A leucine in a loop just past the end of a helix marked the site addressed on the target, a MaoC-like domain-containing protein from Dietzia. The binder was a nanobody (VHH). All structures and binding effects described here were predicted by computation, and none was measured in a laboratory.

The target sequence was: MSSTQCSEFAERTIELSRQDLLDYARAAGDHNPIHLDDEAARALGLDGVIAHGMLTWARVLAEVADWAGGSHKIVRSEVRFANPVPVPMDGVATIVLSARVKDPDPETGYTTVMLTAKNDGAKIYGKAAVTVKP

The starting nanobody was: EVQLVESGGGLVQAGGFLRLSCELRGSLDGGYINAWFRQAPGKEREFVAGMYRHTTYAEFVKGRFTISRDNAKSTVYLQMSSLKPEDTAIYFCARISLFEGSSYWDLVKYWGRGTQVTVSS

This is the structural model for those sequences.
């Protein structure tokens, strides 16, 4: 426990495909055409389909859960969406995830992870933080 | 609270030039597209140009219009050239939230009041 609280968060790569967007739309019930239809997205000034913000965050939380030892370890999370993640028709969008792991709170033992996620060099979140228990 | 104030519309001869301005009052957080739409009489409002990471343009205006932004003045511009009578419309600036809407058109969170552009032959 204490010896692992200084564990680094190794940089991770998250990939999202158009099929991932379709699967998420079905699972979450979010069928907004900006996530499914290039022409609909273009009619609002995008180059094409973008990922659901909540899908990107769910994938980030999965990476934090894996690092922490299970999803039950997550006690709190916070995110502010900032930039879209375009997803190409063929291939994947790539999100590079890194983190700064803060020292554990001496009273609770909880550790807060300050996350940075980038797509094509641009941060996709403003503030992104996850707090985990030991 | 975001407010959008358009200016620069007017009457111009075909082939002429105009520059529209949209002053953005309030937060300029990321996750919003700054955009121009237009609406001709009896037609639906349609996308003209937008700006987020880069610029995007409707096909009918590519090569003739340029969107730009002055961050110090919190102003978005639409430079219009080679104007045609078909460009006659009310032009609206807008902010599109990519993350705060449940349906397609709910994503356009803010509309300006519009500025009239009339192109005579």
């Amino acid at each position: 426990m204490s010896s692992t609280q200084c564990s680094e968060f190794a940089e991770r790569t998250i990939e999202l495909s158009r099929q991932d967007l379709l699967d998420y739309a079905r699972a979450a019930g979010d069928h907004n055409p900006i996530h499914l239809d290039d022409e609909a997205a273009r009619a609002l000034g995008l180059d094409g389909v973008i990922a659901h913000g909540m899908l990107t965050w769910a994938r980030v939380l999965a990476e934090v859960a894996d690092w922490a030892g299970g999803s039950h370890k997550i006690v709190r999370s916070e995110v502010r969406f900032a930039n879209p993640v375009p997803v190409p028709m063929d291939g994947v969008a790539t999100i590079v995830l890194s983190a700064r792991v803060k020292d554990p709170d001496p009273e609770t033992g909880y550790t807060t992870v300050m996350l940075t996620a980038k797509n094509d060099g641009a941060k996709i979140y403003g503030k992104a933080a996850v707090t985990v228990k030991p | 609270e975001v407010q959008l104030v358009e200016s620069g519309g007017g009457l111009v001869q075909a082939g002429g030039f105009l520059r529209l301005s949209c002053e953005l009052r309030g937060s300029l957080d990321g996750g919003y597209i700054n955009a121009w739409f237009r609406q001709a009489p009896g037609k639906e409002r349609e996308f003209v140009a937008g700006m987020y990471r880069h610029t995007t343009y409707a096909e009918f205006v590519k090569g003739r219009f340029t969107i730009s932004r002055d961050n110090a003045k919190s102003t978005v511009y639409l430079q219009m050239s080679s104007l045609k009578p078909e460009d006659t419309a009310i032009y609206f600036c807008a902010r599109i939230s990519l993350f705060e809407g449940s349906s397609y058109w709910d994503l356009v969170k803010y509309w300006g009041r519009g500025t009239q552009v009339t192109v005579s032959s």

Residues were numbered sequentially along each chain, not by an antibody scheme. The leucine, target L44, lay in a largely nonpolar surface with I34, L46 and P84. The nanobody initially covered this surface mainly with CDR3, while CDR2 formed hydrogen bonds to target G45, D47 and P84.

The first candidate combined I33E in CDR1 with S102T in CDR3, and the predicted effect on binding was favorable. I33 had packed against target L46, whereas E33 only grazed A82; T102, like the serine, made little contact. Binder Y52 left target P84 for L44 and G45, hydrogen bonding to the L44 backbone, which may explain the gain. Both mutations were carried forward.

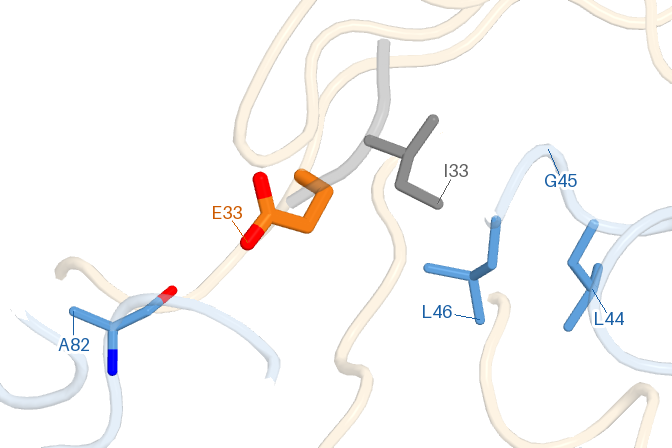
I33E is shown with the old side chain gray, the new one orange, and target L44, G45, L46 and A82 blue. These views use one predicted model apiece and draw its polar contacts as dashes; the description keeps to bonds found in a majority of the models.

With G31Q in CDR1 and L98G, W105Y and L107K in CDR3, predicted affinity fell sharply, and the candidate could not be placed reliably on the target. G31 and W105 had been marginal, but L98 had rested against target L46 and P84, and L107 against I34. Losing both leucines was a plausible cause, although no mutation was isolated.

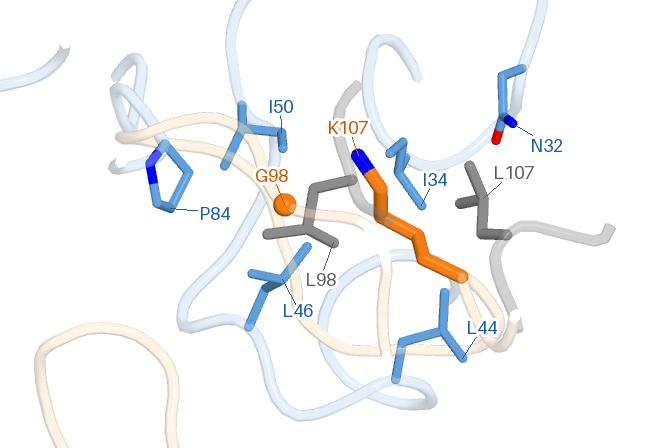
L107K and L98G are laid onto the earlier pose, near target I34, L44, L46 and P84.

Y52L in CDR2, together with F99Y, S103R and L107V in CDR3, was expected to weaken the complex greatly. No dependable pose emerged. Binder Y52 had covered target L44 to L46, and F99 had lain against G53 and F81 to P84, so two broad aromatic contacts were altered at once.

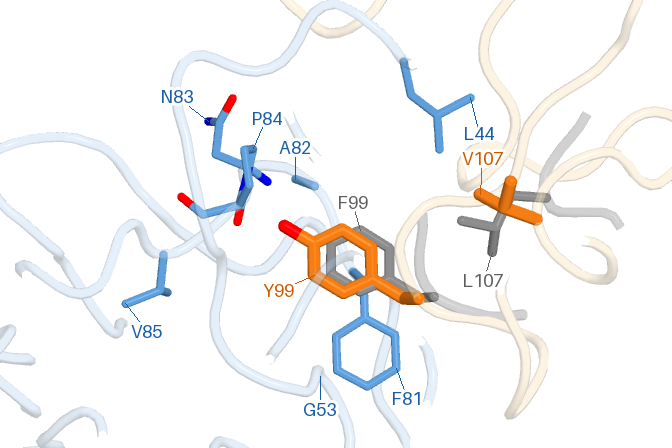
F99Y and L107V are shown with target L44, G53 and F81 to V85.

Once T56V was made in CDR2, the modelled binder gripped more loosely than the best design so far. Valine resembles threonine in shape but lacks its hydroxyl, and a hydrogen bond to the target G45 backbone gave way to simple packing. A new contact between binder L107 and target L44 apparently did not compensate.

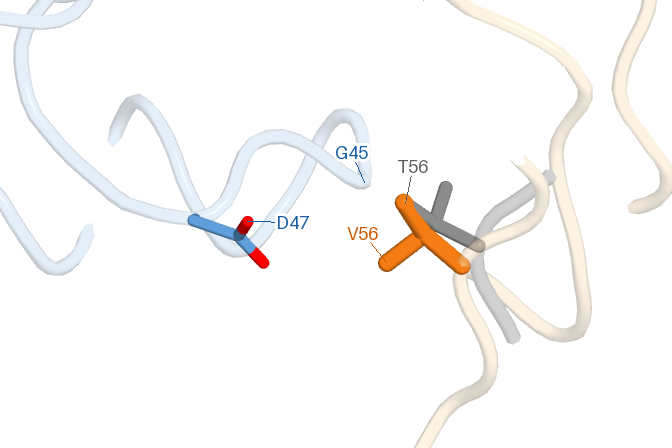
T56V is shown beside target G45 and D47.

Compared with the best design so far, the candidate bearing Y104F in CDR3 was predicted to bind more tightly. The ring gave up hydrogen bonds to the backbone of target A40 and L44, kept its packing against P33, I34 and L44, and exchanged A40 for A43. Binder T102 also engaged target D30 and the N32 backbone. Removing the hydroxyl may have let the loop settle better on this nonpolar patch, and the mutation was retained.

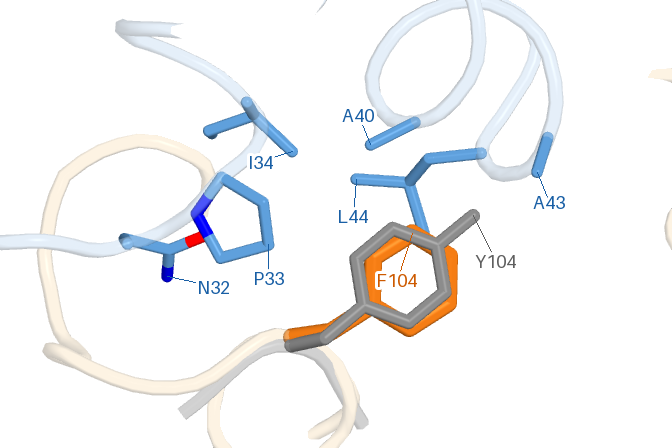
Y104F is shown among target P33, I34, A40, A43 and L44.

The computed effect of R53S and T56V in CDR2 with L107G and V108K in CDR3 was strongly detrimental, leaving no trustworthy pose. Binder R53 had hydrogen bonded to target P84 and N119, T56 to G45, and L107 had touched I34, while V108 had no stable partner. The combined losses were perhaps too much to absorb.

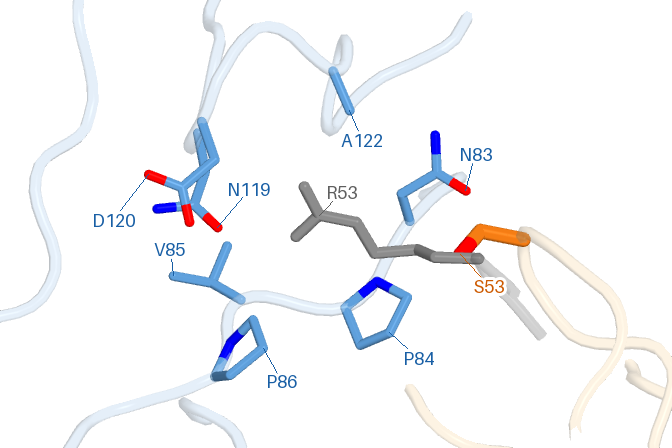
R53S is shown near target N83, P84 and N119.

When E33V, Y52R, R53M and F99P were introduced across the three CDRs, predicted affinity dropped steeply, and the binding geometry was unresolved. The binder lost the ring lying on target L44 to L46, the ring lying on F81 to P84, and the arginine that reached N119. Proline may also have distorted CDR3.

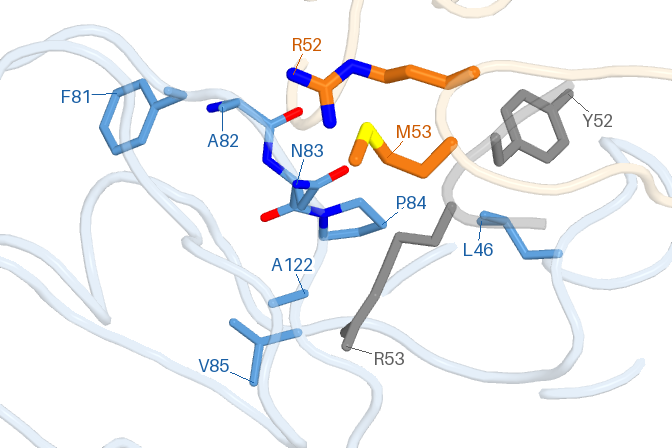
R53M and Y52R are laid onto the earlier pose, near target L46 and F81 to V85.

The combination of E33V, R53S, H54R and L107M was expected to strengthen the complex. The pose shifted: S53 hydrogen bonded to target G45 and D47, and R54, replacing a CDR2 histidine with no lasting contact, bonded to the G45 backbone and formed a salt bridge with D47. V33 packed against target L44, and M107 kept the I34 contact. In CDR1, D29 gained a salt bridge to target R80 and G31 a backbone bond to A82. All four mutations were kept. Since E33V and R53S had also appeared in poorer candidates, the gain could be assigned only to the set.

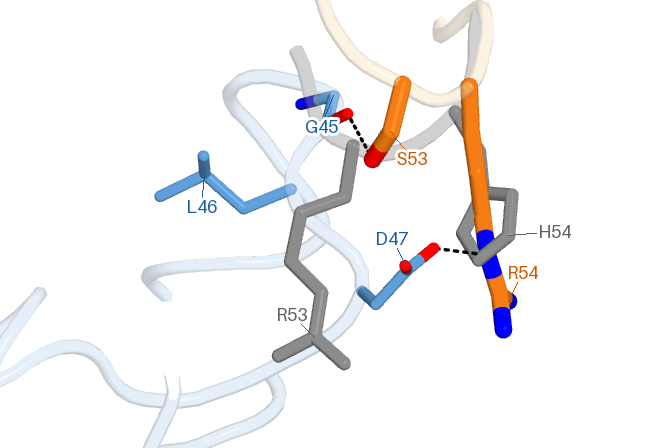
R53S and H54R are shown with target G45, L46 and D47, with the old binder laid onto the new pose.

With T56V in CDR2 and E100S in CDR3, the modelled grip was about as tight as that of the best design so far. T56 now hydrogen bonded to the backbone of target A43; valine lost that bond but still packed against A43 and G45, suggesting that the hydroxyl mattered less in this pose. Position 100 made no steady contact either way. Neither mutation was adopted.

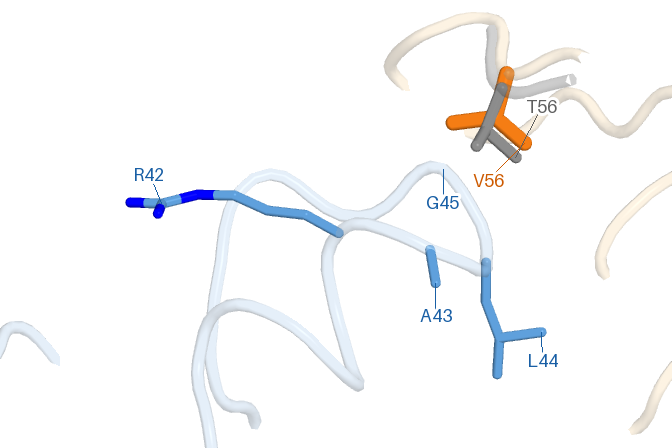
T56V is shown alongside target R42 to G45.

Against the best design so far, the candidate with Y52G and F99N was predicted to bind far more weakly, and it had no credible pose. Binder Y52 had packed against target L46 and P84, and F99 against F81 to P84. Glycine and a small polar amide presumably could not replace these two rings around the target proline.

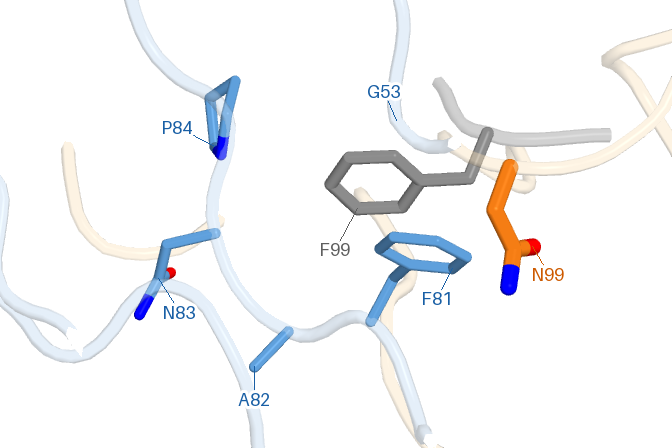
F99N is shown with target G53 and F81 to P84.

The predicted effect of L98P in CDR3 was detrimental. Leucine had reached target L46, I50 and P84, whereas proline reached only I50, and binder R54 lost its packing against target D47. The compact ring was probably too short to span these nonpolar residues.

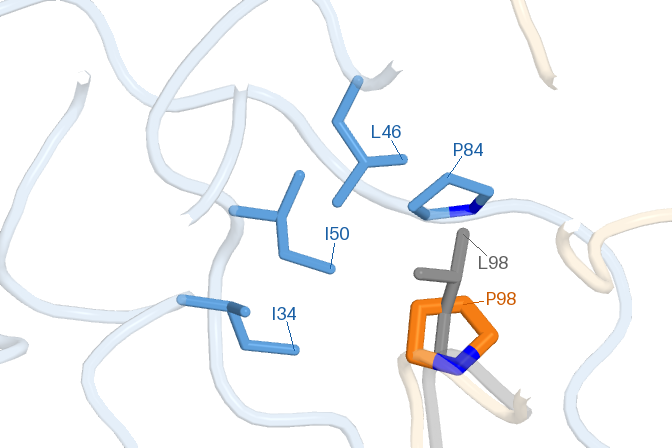
L98P is shown among target I34, L46, I50 and P84.

With Y52S alone, computed affinity decreased greatly. Serine gained a hydrogen bond to the target G45 backbone but gave up the tyrosine's packing against L46 and P84, while binder S53 and R54 lost their own bonds to G45. The ring thus seemed both to cover nonpolar surface and to hold CDR2 in position.

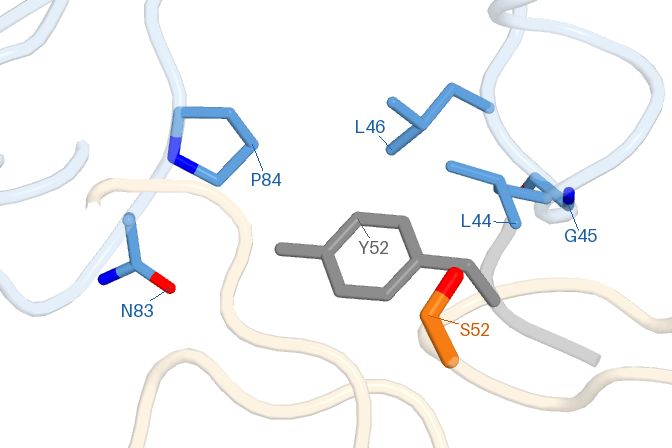
Y52S is shown with target L44 to L46, N83 and P84.

D106S in CDR3 was expected to leave the complex essentially unchanged. Neither side chain contacted the target consistently, so the charge there appeared dispensable. The aspartate stayed.

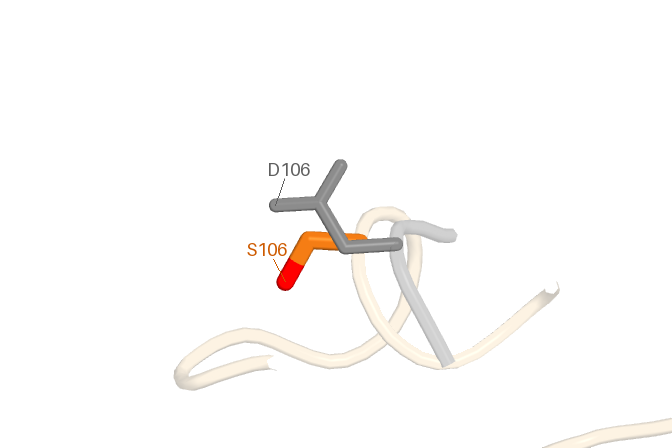
D106S is shown with no target residue close enough to be drawn.

Once F99L was made, the modelled binder held the target more loosely than the best design so far. Leucine touched the same target residues, F81 to P84, so the contacts alone did not explain the decline. A flat ring may fit this stretch more closely than a branched chain.

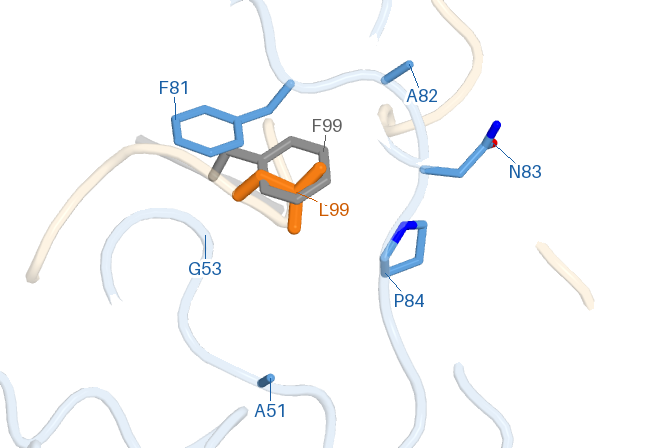
F99L is shown against target A51, G53 and F81 to P84.

Relative to the best design so far, the M107E candidate was predicted to bind much more weakly. Methionine had packed against target I34, whereas glutamate found no stable partner, and the backbone of binder G101 lost its bond to target N32. A carboxylate, costly to strip of water, probably suited this hydrophobic spot poorly.

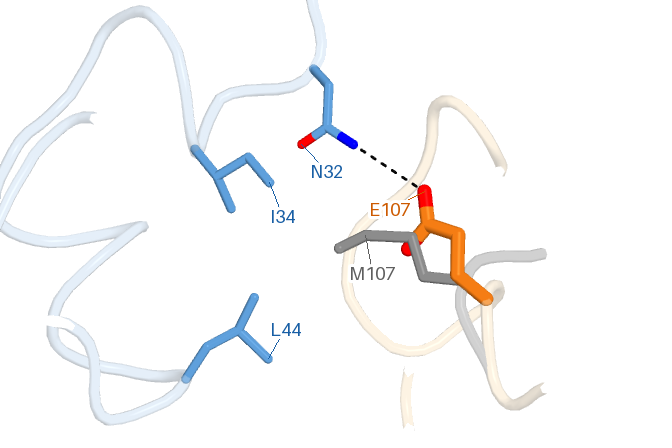
M107E is shown near target N32, I34 and L44.

The joint effect of N34S in CDR1, T56V in CDR2, and W105E and V108K in CDR3 was predicted to be favorable. Only position 56 touched the target steadily, with valine packing against A43 and L44 but lacking threonine's hydrogen bond. Elsewhere, binder Y52 gained contact with target G45, and T102 with D30 and the N32 backbone. The benefit may have been indirect and could not be traced to one mutation. All four were carried forward.

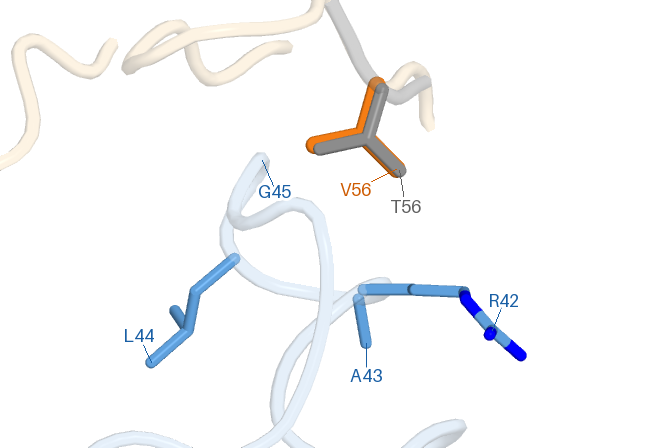
T56V is shown next to target R42, A43, L44 and G45.

With G30V, S53P, R54W and S103V, spread over the three CDRs, expected affinity fell markedly, and no reliable pose was found. Binder G30 had bonded to the backbone of target A82, and S53 and R54 to G45 and D47, while S103 only brushed N32. Proline lacks an amide hydrogen and tryptophan a positive charge, so the CDR2 network was plausibly disrupted.

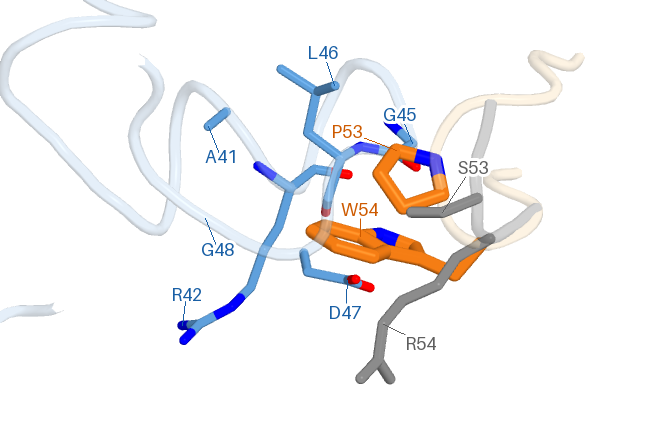
R54W and S53P are laid onto the earlier pose, near target G45, L46 and D47.

After G30K and L98S were made, the modelled grip was far looser than that of the best design so far. K30 packed against target N83 but lost glycine's backbone bond to A82. S98 merely skimmed a surface where leucine had packed against target L46, I50 and P84. This echoed L98P, although either mutation could have contributed.

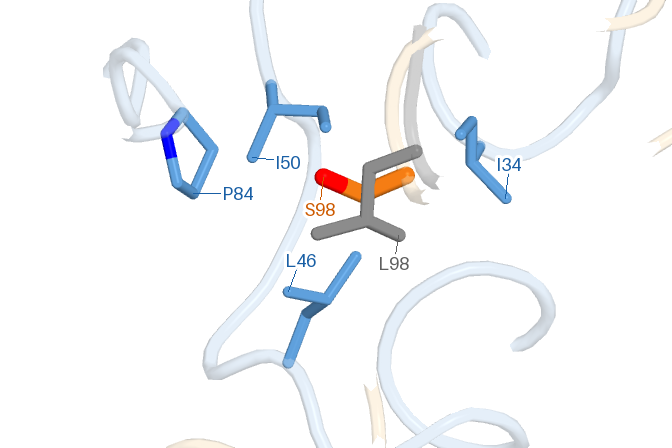
L98S is shown with target I34, L46, I50 and P84.

The best design overall was the candidate that added N34S, T56V, W105E and V108K. Relative to the start it also carried I33V, R53S, H54R, S102T, Y104F and L107M, and it was predicted to bind far better, with a confidently modelled interface.

Its sequence was: EVQLVESGGGLVQAGGFLRLSCELRGSLDGGYVSAWFRQAPGKEREFVAGMYSRTVYAEFVKGRFTISRDNAKSTVYLQMSSLKPEDTAIYFCARISLFEGTSFEDMKKYWGRGTQVTVSS

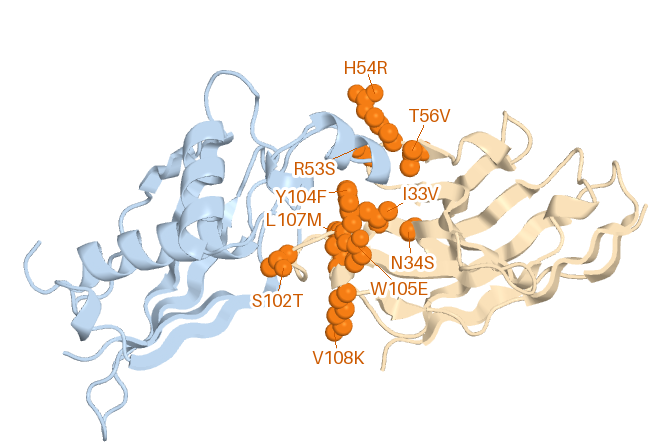
The final complex is shown with the target pale blue, the binder pale orange, and side chains that differ from the start as orange spheres.

Taken together, the predictions favored a hydrophobic core bordered by polar contacts. Aromatic rings were preferred at binder positions 52 and 99, both against target P84, along with leucine at 98 to span target L46, I50 and P84. Phenylalanine was favored over tyrosine at 104, and a nonpolar chain such as leucine or methionine suited 107, near target I34 and L44. At the border, binder S53 and R54 engaged target G45 and D47, D29 paired with target R80, and G30 and G31 bonded to the target A82 backbone, although none of these was tested singly. Valine at 56 was tolerated only after the pose shifted, and positions 100 and 106 appeared permissive. The predictions argued against shrinking the side chains at 52, 98 or 99, and against placing a charge at 107.